Shaping a nanobody for a cell wall biosynthesis glycosyltransferase

The starting nanobody sits against the helices of a Pseudomonadota cell wall biosynthesis glycosyltransferase. Nothing here has been made or tested: all structures and binding effects are computed predictions.

Target: MIDVIIPCYNAENTLLRSVQSALNQAELGKIWLIDDSSTDRTFELMLSLKKQFPKKICIEQMPKNGGVAKARNWGALQSEAEIIAFLDADDAYEPQALQVAQAVMDFCPDVSLVRLDLKPVGIAEKICHASSI

Starting design: QVQLVETGGGLVQAGGSLRLSCATSGFTLSDDDAGWYRQAPGKERELVASIFFGGLTLYADSVKGRFTISRDNAKNTISLEMNSLKPDDTAVYYCNIWRVRNPDEDNWGQGTQVTVSS

A model of the two together, with the target as the first chain:
């Protein structure tokens, strides 16, 4: 099971697609939505998503806008999963993205980071592959 | 006491259309989040479509492009328009407004049966 960390700042127009792409993953553990002190309806949407998916979605709110890196770190600290994946609130996973990540981690025990294929809202981007230690 | 009553089910041939309706009573519907769920025999209840504040919608992949959820606050109703129906869509359909009932609660009522013949 893989937990997904989604740092969210003013993402009211993109977050729903991002969350759905994570919900569609069979390997999904929990989704951690970390609000970085949004000023639009992002946090309200996060609460609605938690109520619709109470067993899958966890919510945290940063006390002040600290930037994406701090929100990612906070989400990672909340997760108890062995494998954590990150997804920006304006990106979406391709089908089977977490299946591929799980397979790489299972077959390559010296891998510590796997970049996944992402389909950002509006623009697709190539994955970065894991590095060997 | 708030009640949710599903109507519009029935028997339809594959490729046909149905429109389900959910009447609400005991409160005034506004921009409430709502959803349609279905349960086929021997399967768990699954979310089919959601509508959120501002008209944002989410669909299960199995129905995306074929089903449309809508809300009519003036009529206090939530609707599910179902097109291009398949035998796999056969199930009892339930509506919910999560402010009324958590999705994990067991008090869903009888729903409305949709049967799609091949």

Numbering runs sequentially along each chain, without an antibody scheme. In the binder's CDR2, F52 lies against target L16, L45, S48, L49 and Q52, F53 against target R41, E44 and L45, and L58 against target L16 and Q20. In CDR3, W98 rests on target K51, and in CDR1, D31 forms a salt bridge with target R41. All mutations are in the binder, and each candidate is compared with the template, the best design so far.

1. Would S30->D with D33->V help or hurt? Result: Hurt, by prediction. S30 has no stable contact, while D33 hydrogen-bonds to target S48, which valine's side chain cannot do. The candidate has no reliable pose, so the cause stays open.

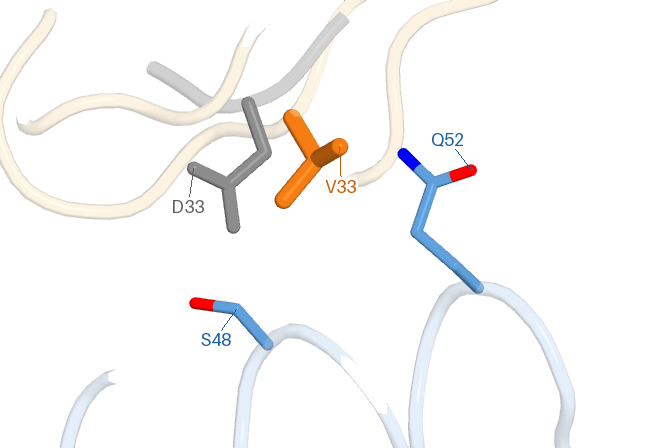
D33->V overlaid on the earlier pose near target S48 and Q52, with the old side chain gray, the new orange and target residues blue. Dashes in these pictures mark polar contacts in a single prediction; the text counts only contacts that most of the models share.

2. Is G55->S with W98->F a help, a hindrance or neither? Result: A predicted hindrance. G55 makes no lasting contact, but W98 covers target K51. A smaller ring may cover it less well, though no dependable pose emerges to check.

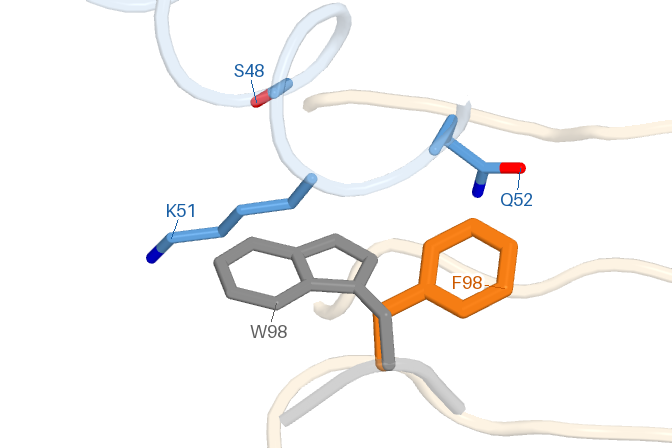
W98->F overlaid on the earlier pose near target S48, K51 and Q52.

3. Does D33->V with G55->D push affinity up or down? Result: Up, as modelled. V33 only grazes target S48 and Q52, and D55 stays clear. Binder D61 loses its hydrogen bond to target N24, but W98 gains target L47 and S48, and V100 gains target E44. Closer CDR3 packing may outweigh the lost hydrogen bonds. Both mutations enter the template.

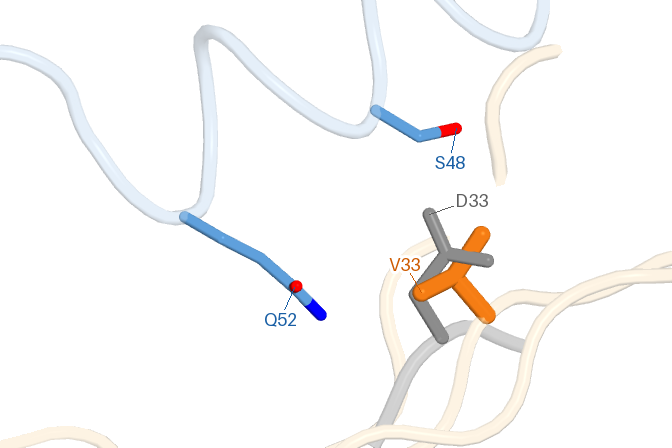
D33->V beside target S48 and Q52.

4. Does F53->L with L56->V retain, exceed or fall short of the template's binding? Result: It is predicted to fall far short. F53 lies against target R41, E44 and L45, while L56 skims target E12 and L16. The new pose is uncertain, and the lost ring is only a suspect.

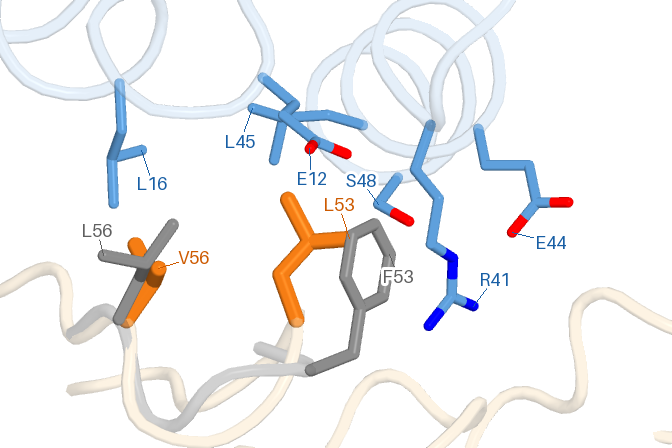
F53->L and L56->V overlaid on the earlier pose near target E12, L16, R41 and L45.

5. Would V33->G with W98->E make the binder bind any differently? Result: Yes, far more weakly in the prediction. No convincing pose forms. Glutamate could in principle pair with target K51, but probably cannot replace tryptophan's broad cover of target L47, S48 and K51. Glycine also removes a light touch on target S48 and Q52.

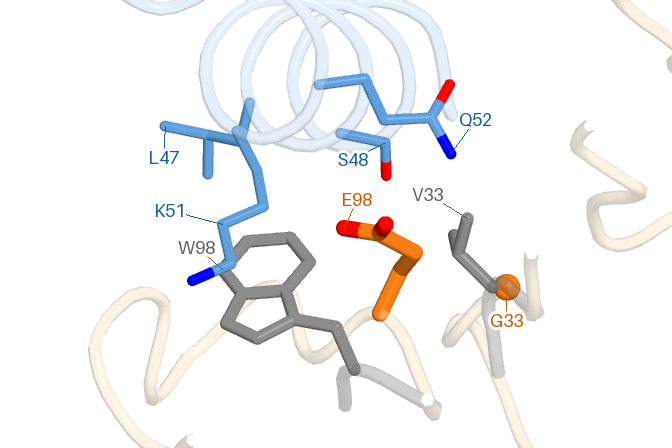
W98->E and V33->G overlaid on the earlier pose near target L47, S48, K51 and Q52.

6. Does S30->D with V100->P compromise binding? Result: No, it is a predicted improvement. Position 30 still makes no stable contact. P100 keeps valine's contact with target E44 and adds target L47, while V33 settles onto target S48. Proline may steady CDR3. Both mutations are kept, so the template now holds the pair that fares worse in candidate 1: context matters.

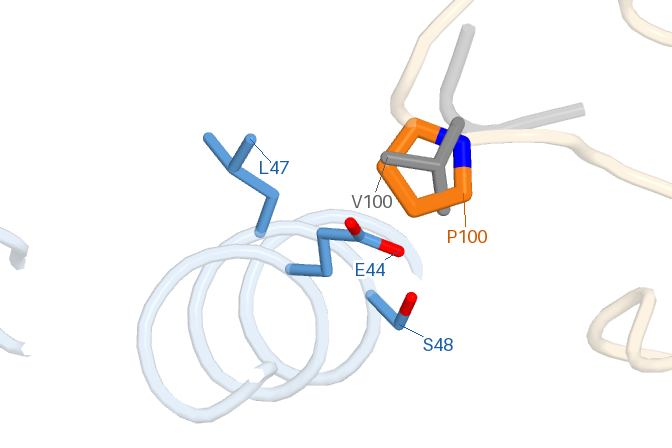
V100->P beside target E44, L47 and S48.

7. Would F53->Q, T57->A and W98->L help or hurt? Result: Hurt badly, by prediction. Gone are the rings meeting target R41 and L45 (F53) and target L47, S48 and K51 (W98), plus T57's slight touch on target L16. With no trustworthy pose, the blame cannot be divided.

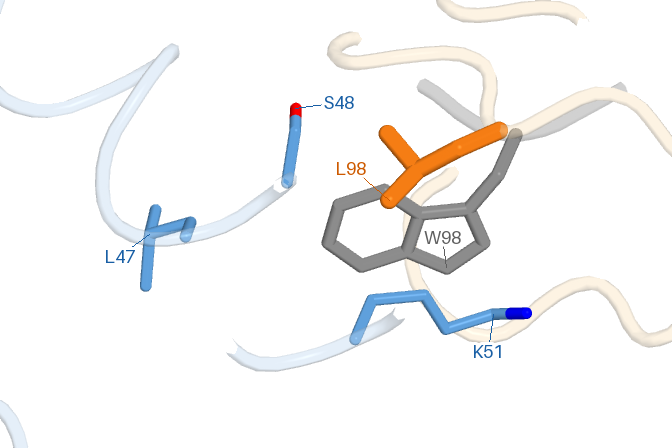
W98->L overlaid on the earlier pose near target L47, S48 and K51.

8. What is your verdict on S50->Y with F52->W? Result: A major predicted hindrance. S50 hydrogen-bonds to target Q52, and F52 already fits among target L16, L45 and L49. Two bulkier side chains may crowd this spot, although the candidate's placement is unreliable.

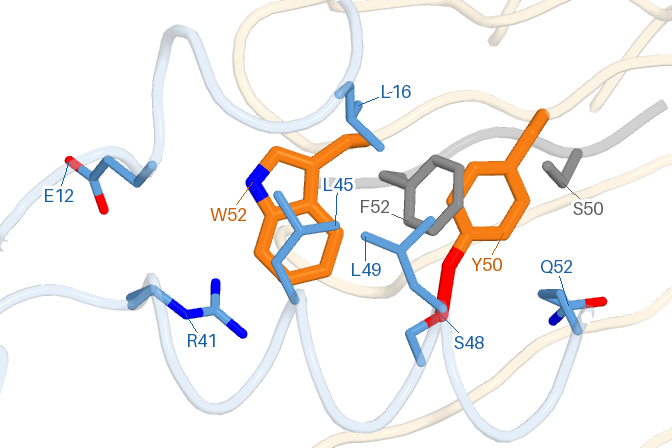
F52->W and S50->Y near target L16, L45, S48, L49 and Q52.

9. Does L56->Q move affinity up or down? Result: Up, as computed. Leucine only brushes target E12 and L16, whereas glutamine hydrogen-bonds to the backbone of target E12. An amide seems to suit this loop's available backbone better than a hydrocarbon does. Q56 joins the template.

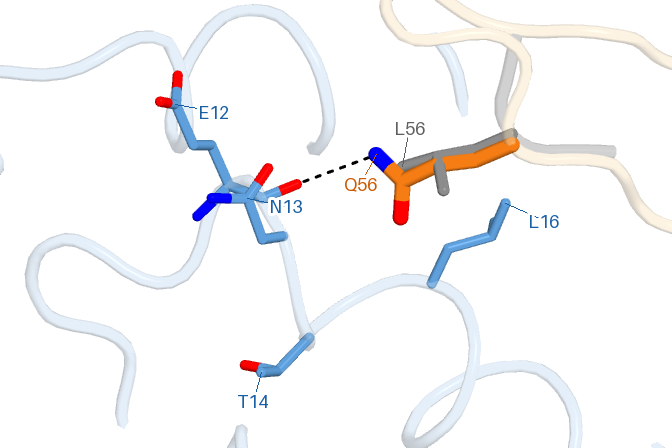
L56->Q beside target E12, N13, T14 and L16.

10. Do S50->E, F52->W and L58->A retain, exceed or fall short of the template's binding? Result: They fall far short in the prediction. They alter the hydrogen-bond partner of target Q52, enlarge the central ring and trim the leucine touching target L16 and F53. No credible pose remains to show which matters most.

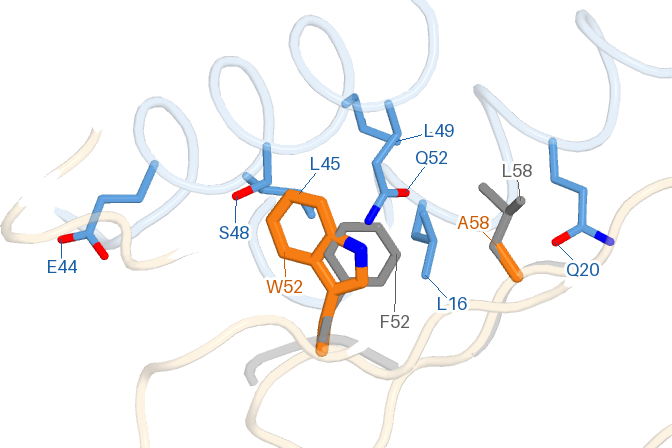
F52->W and L58->A overlaid on the earlier pose near target L16, Q20, L45 and L49.

11. Would F53->H with Y59->A change binding at all? Result: No, predicted binding is essentially the same. H53 keeps the contact with target R41 but loses target L45, suggesting that a flat ring against arginine does much of the job. Y59 hardly reaches target Q20, and A59 hydrogen-bonds to it through backbone. The template is unchanged.

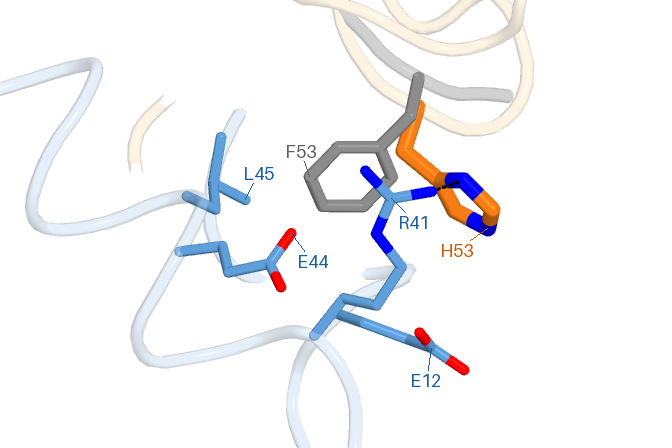
F53->H beside target E12, R41, E44 and L45.

12. Do T28->I, D31->P and R99->N compromise binding? Result: No, they improve it, as modelled. Positions 28 and 99 make no stable contact before or after. P31 merely grazes target R41 and E44, but D30 takes over the salt bridge to target R41, and R101 meets target E44. Proline may reshape CDR1 favorably, though its share is not isolated. All three are carried forward.

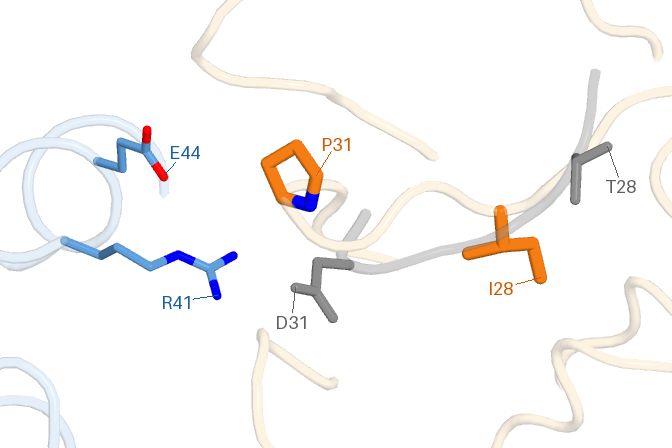
D31->P and T28->I, with the old binder overlaid on the new pose, and target R41 and E44.

13. Would L58->I help or hurt? Result: Hurt, by prediction. Isoleucine keeps target L16 and F53 and adds target Q20, while binder V33, Y37 and S50 gain contacts with target Q52. These gains do not explain the decline; isoleucine's earlier branching may simply fit less comfortably.

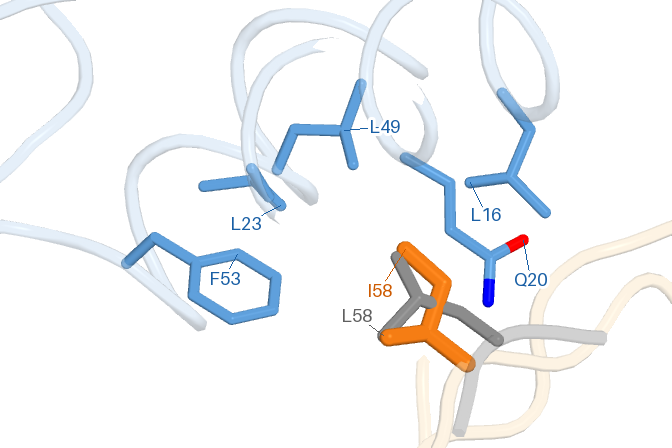
L58->I beside target L16, Q20, L23, L49 and F53.

14. Is F52->I with T57->A a help, a hindrance or neither? Result: A large predicted hindrance. I52 holds target L16 and L45 but loses target S48, L49 and Q52, while position 57 still skims target L16. Binder D32 replaces D30 at target R41 and comes near the like charge of target E44. The lost reach of the ring is the likelier cause.

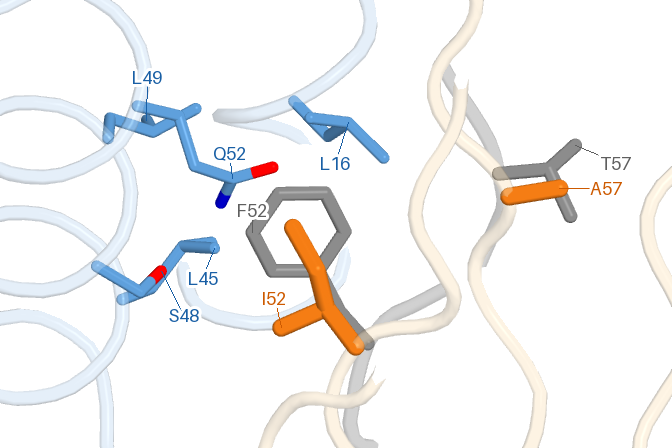
F52->I and T57->A near target L16, L45, S48, L49 and Q52.

15. Does F53->K push affinity up or down? Result: Sharply down, as computed. Lysine loses the ring's contacts with target E12 and L45 and puts a positive charge beside target R41. That arginine's salt bridge with D30 breaks, and R101 leaves target E44. Since histidine is tolerated in candidate 11, repulsion and the missing ring probably both count.

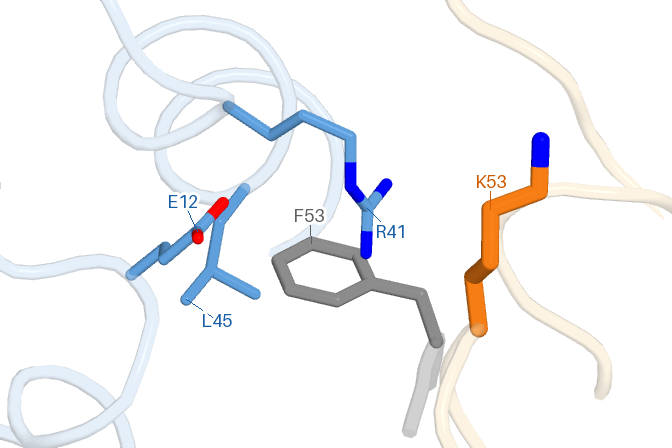
F53->K beside target E12, R41 and L45.

16. Does P31->K with S50->R retain, exceed or fall short of the template's binding? Result: It is expected to fall far short. Lysine adds positive charge where proline grazes target R41 and E44, and arginine may be too long for serine's place by target Q52. Without a dependable pose, both explanations are tentative.

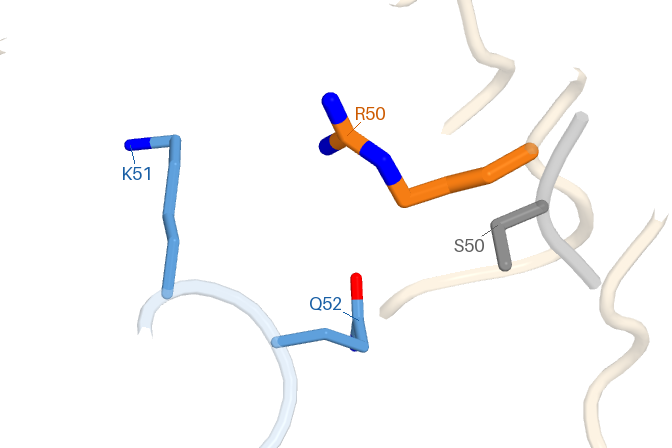
S50->R near target K51 and Q52.

17. Would Q56->G with T57->D leave the binder binding any differently? Result: Yes, far more weakly, by prediction. G56 only brushes target L16, the hydrogen bond to target E12 disappears, and binder F53 loses E12 too. D57 skims target L16 and Q20, adding charge near a nonpolar side chain. Either mutation could contribute.

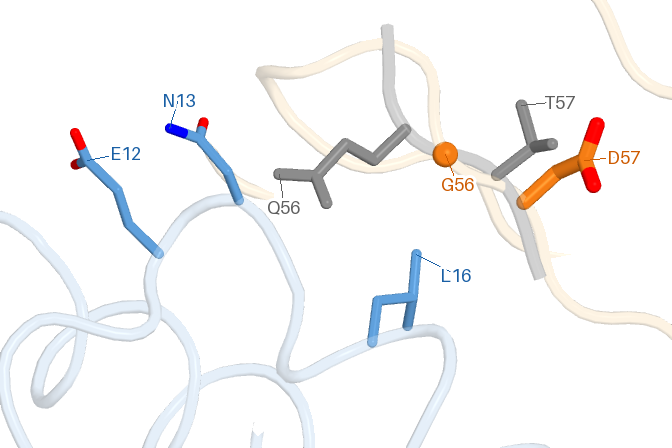
Q56->G and T57->D near target E12, N13 and L16.

18. Does P100->K compromise binding? Result: Yes, in the prediction. Lysine gains a salt bridge with target E44 but gives up target L47. Salt bridges from binder D30 to target R41 and from binder E44 to target K55 vanish, and binder D32 nears target E44. One new charge pair apparently cannot repay these losses.

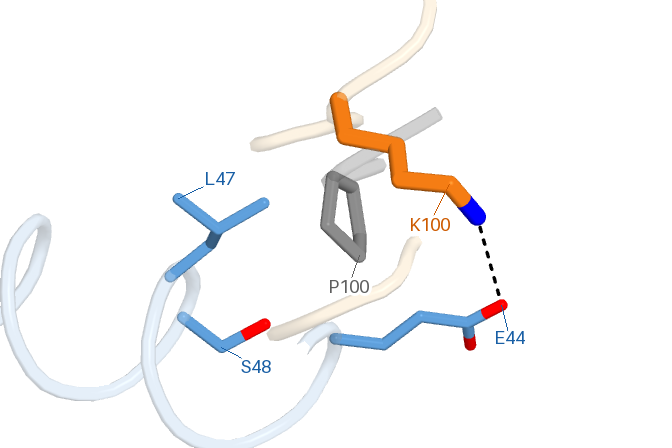
P100->K beside target E44, L47 and S48.

The best design is candidate 12, carrying T28->I, S30->D, D31->P, D33->V, G55->D, L56->Q, R99->N and V100->P. Its modelled interface is confident, and its predicted binding is far better than the start's.

Final design: QVQLVETGGGLVQAGGSLRLSCATSGFILDPDVAGWYRQAPGKERELVASIFFGDQTLYADSVKGRFTISRDNAKNTISLEMNSLKPDDTAVYYCNIWNPRNPDEDNWGQGTQVTVSS

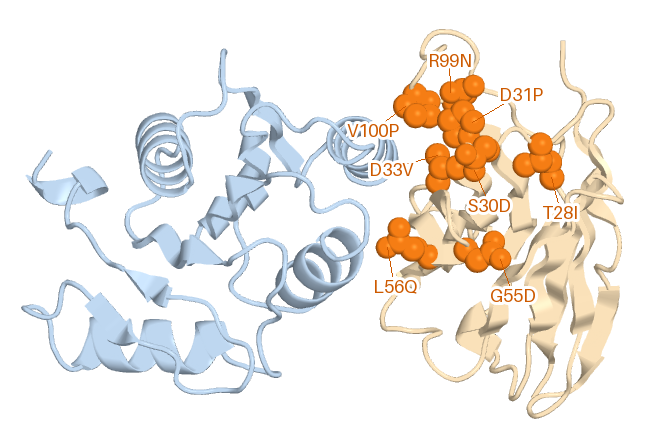
The final complex, with the target pale blue, the binder pale orange and side chains that differ from the start as orange spheres.

The predictions favor a binder with an aromatic core: F52 among target L16, L45 and L49, a ring at 53 against target R41, and W98 across target L47, S48 and K51, although W98 is never varied alone. Around that core they favor leucine at 58, a small serine at 50 by target Q52, glutamine at 56 for the backbone of target E12, and proline at 100 against target E44 and L47. At the rim, binder D30, E44, R101 and D106 pair with target R41, K55, E44 and K51 respectively.

They disfavor lysine at 53 or 100, isoleucine at 58, and combinations that enlarge position 50 or replace F52 or W98. An added contact or salt bridge does not by itself improve predicted binding, so check what the rest of the interface gives up for it.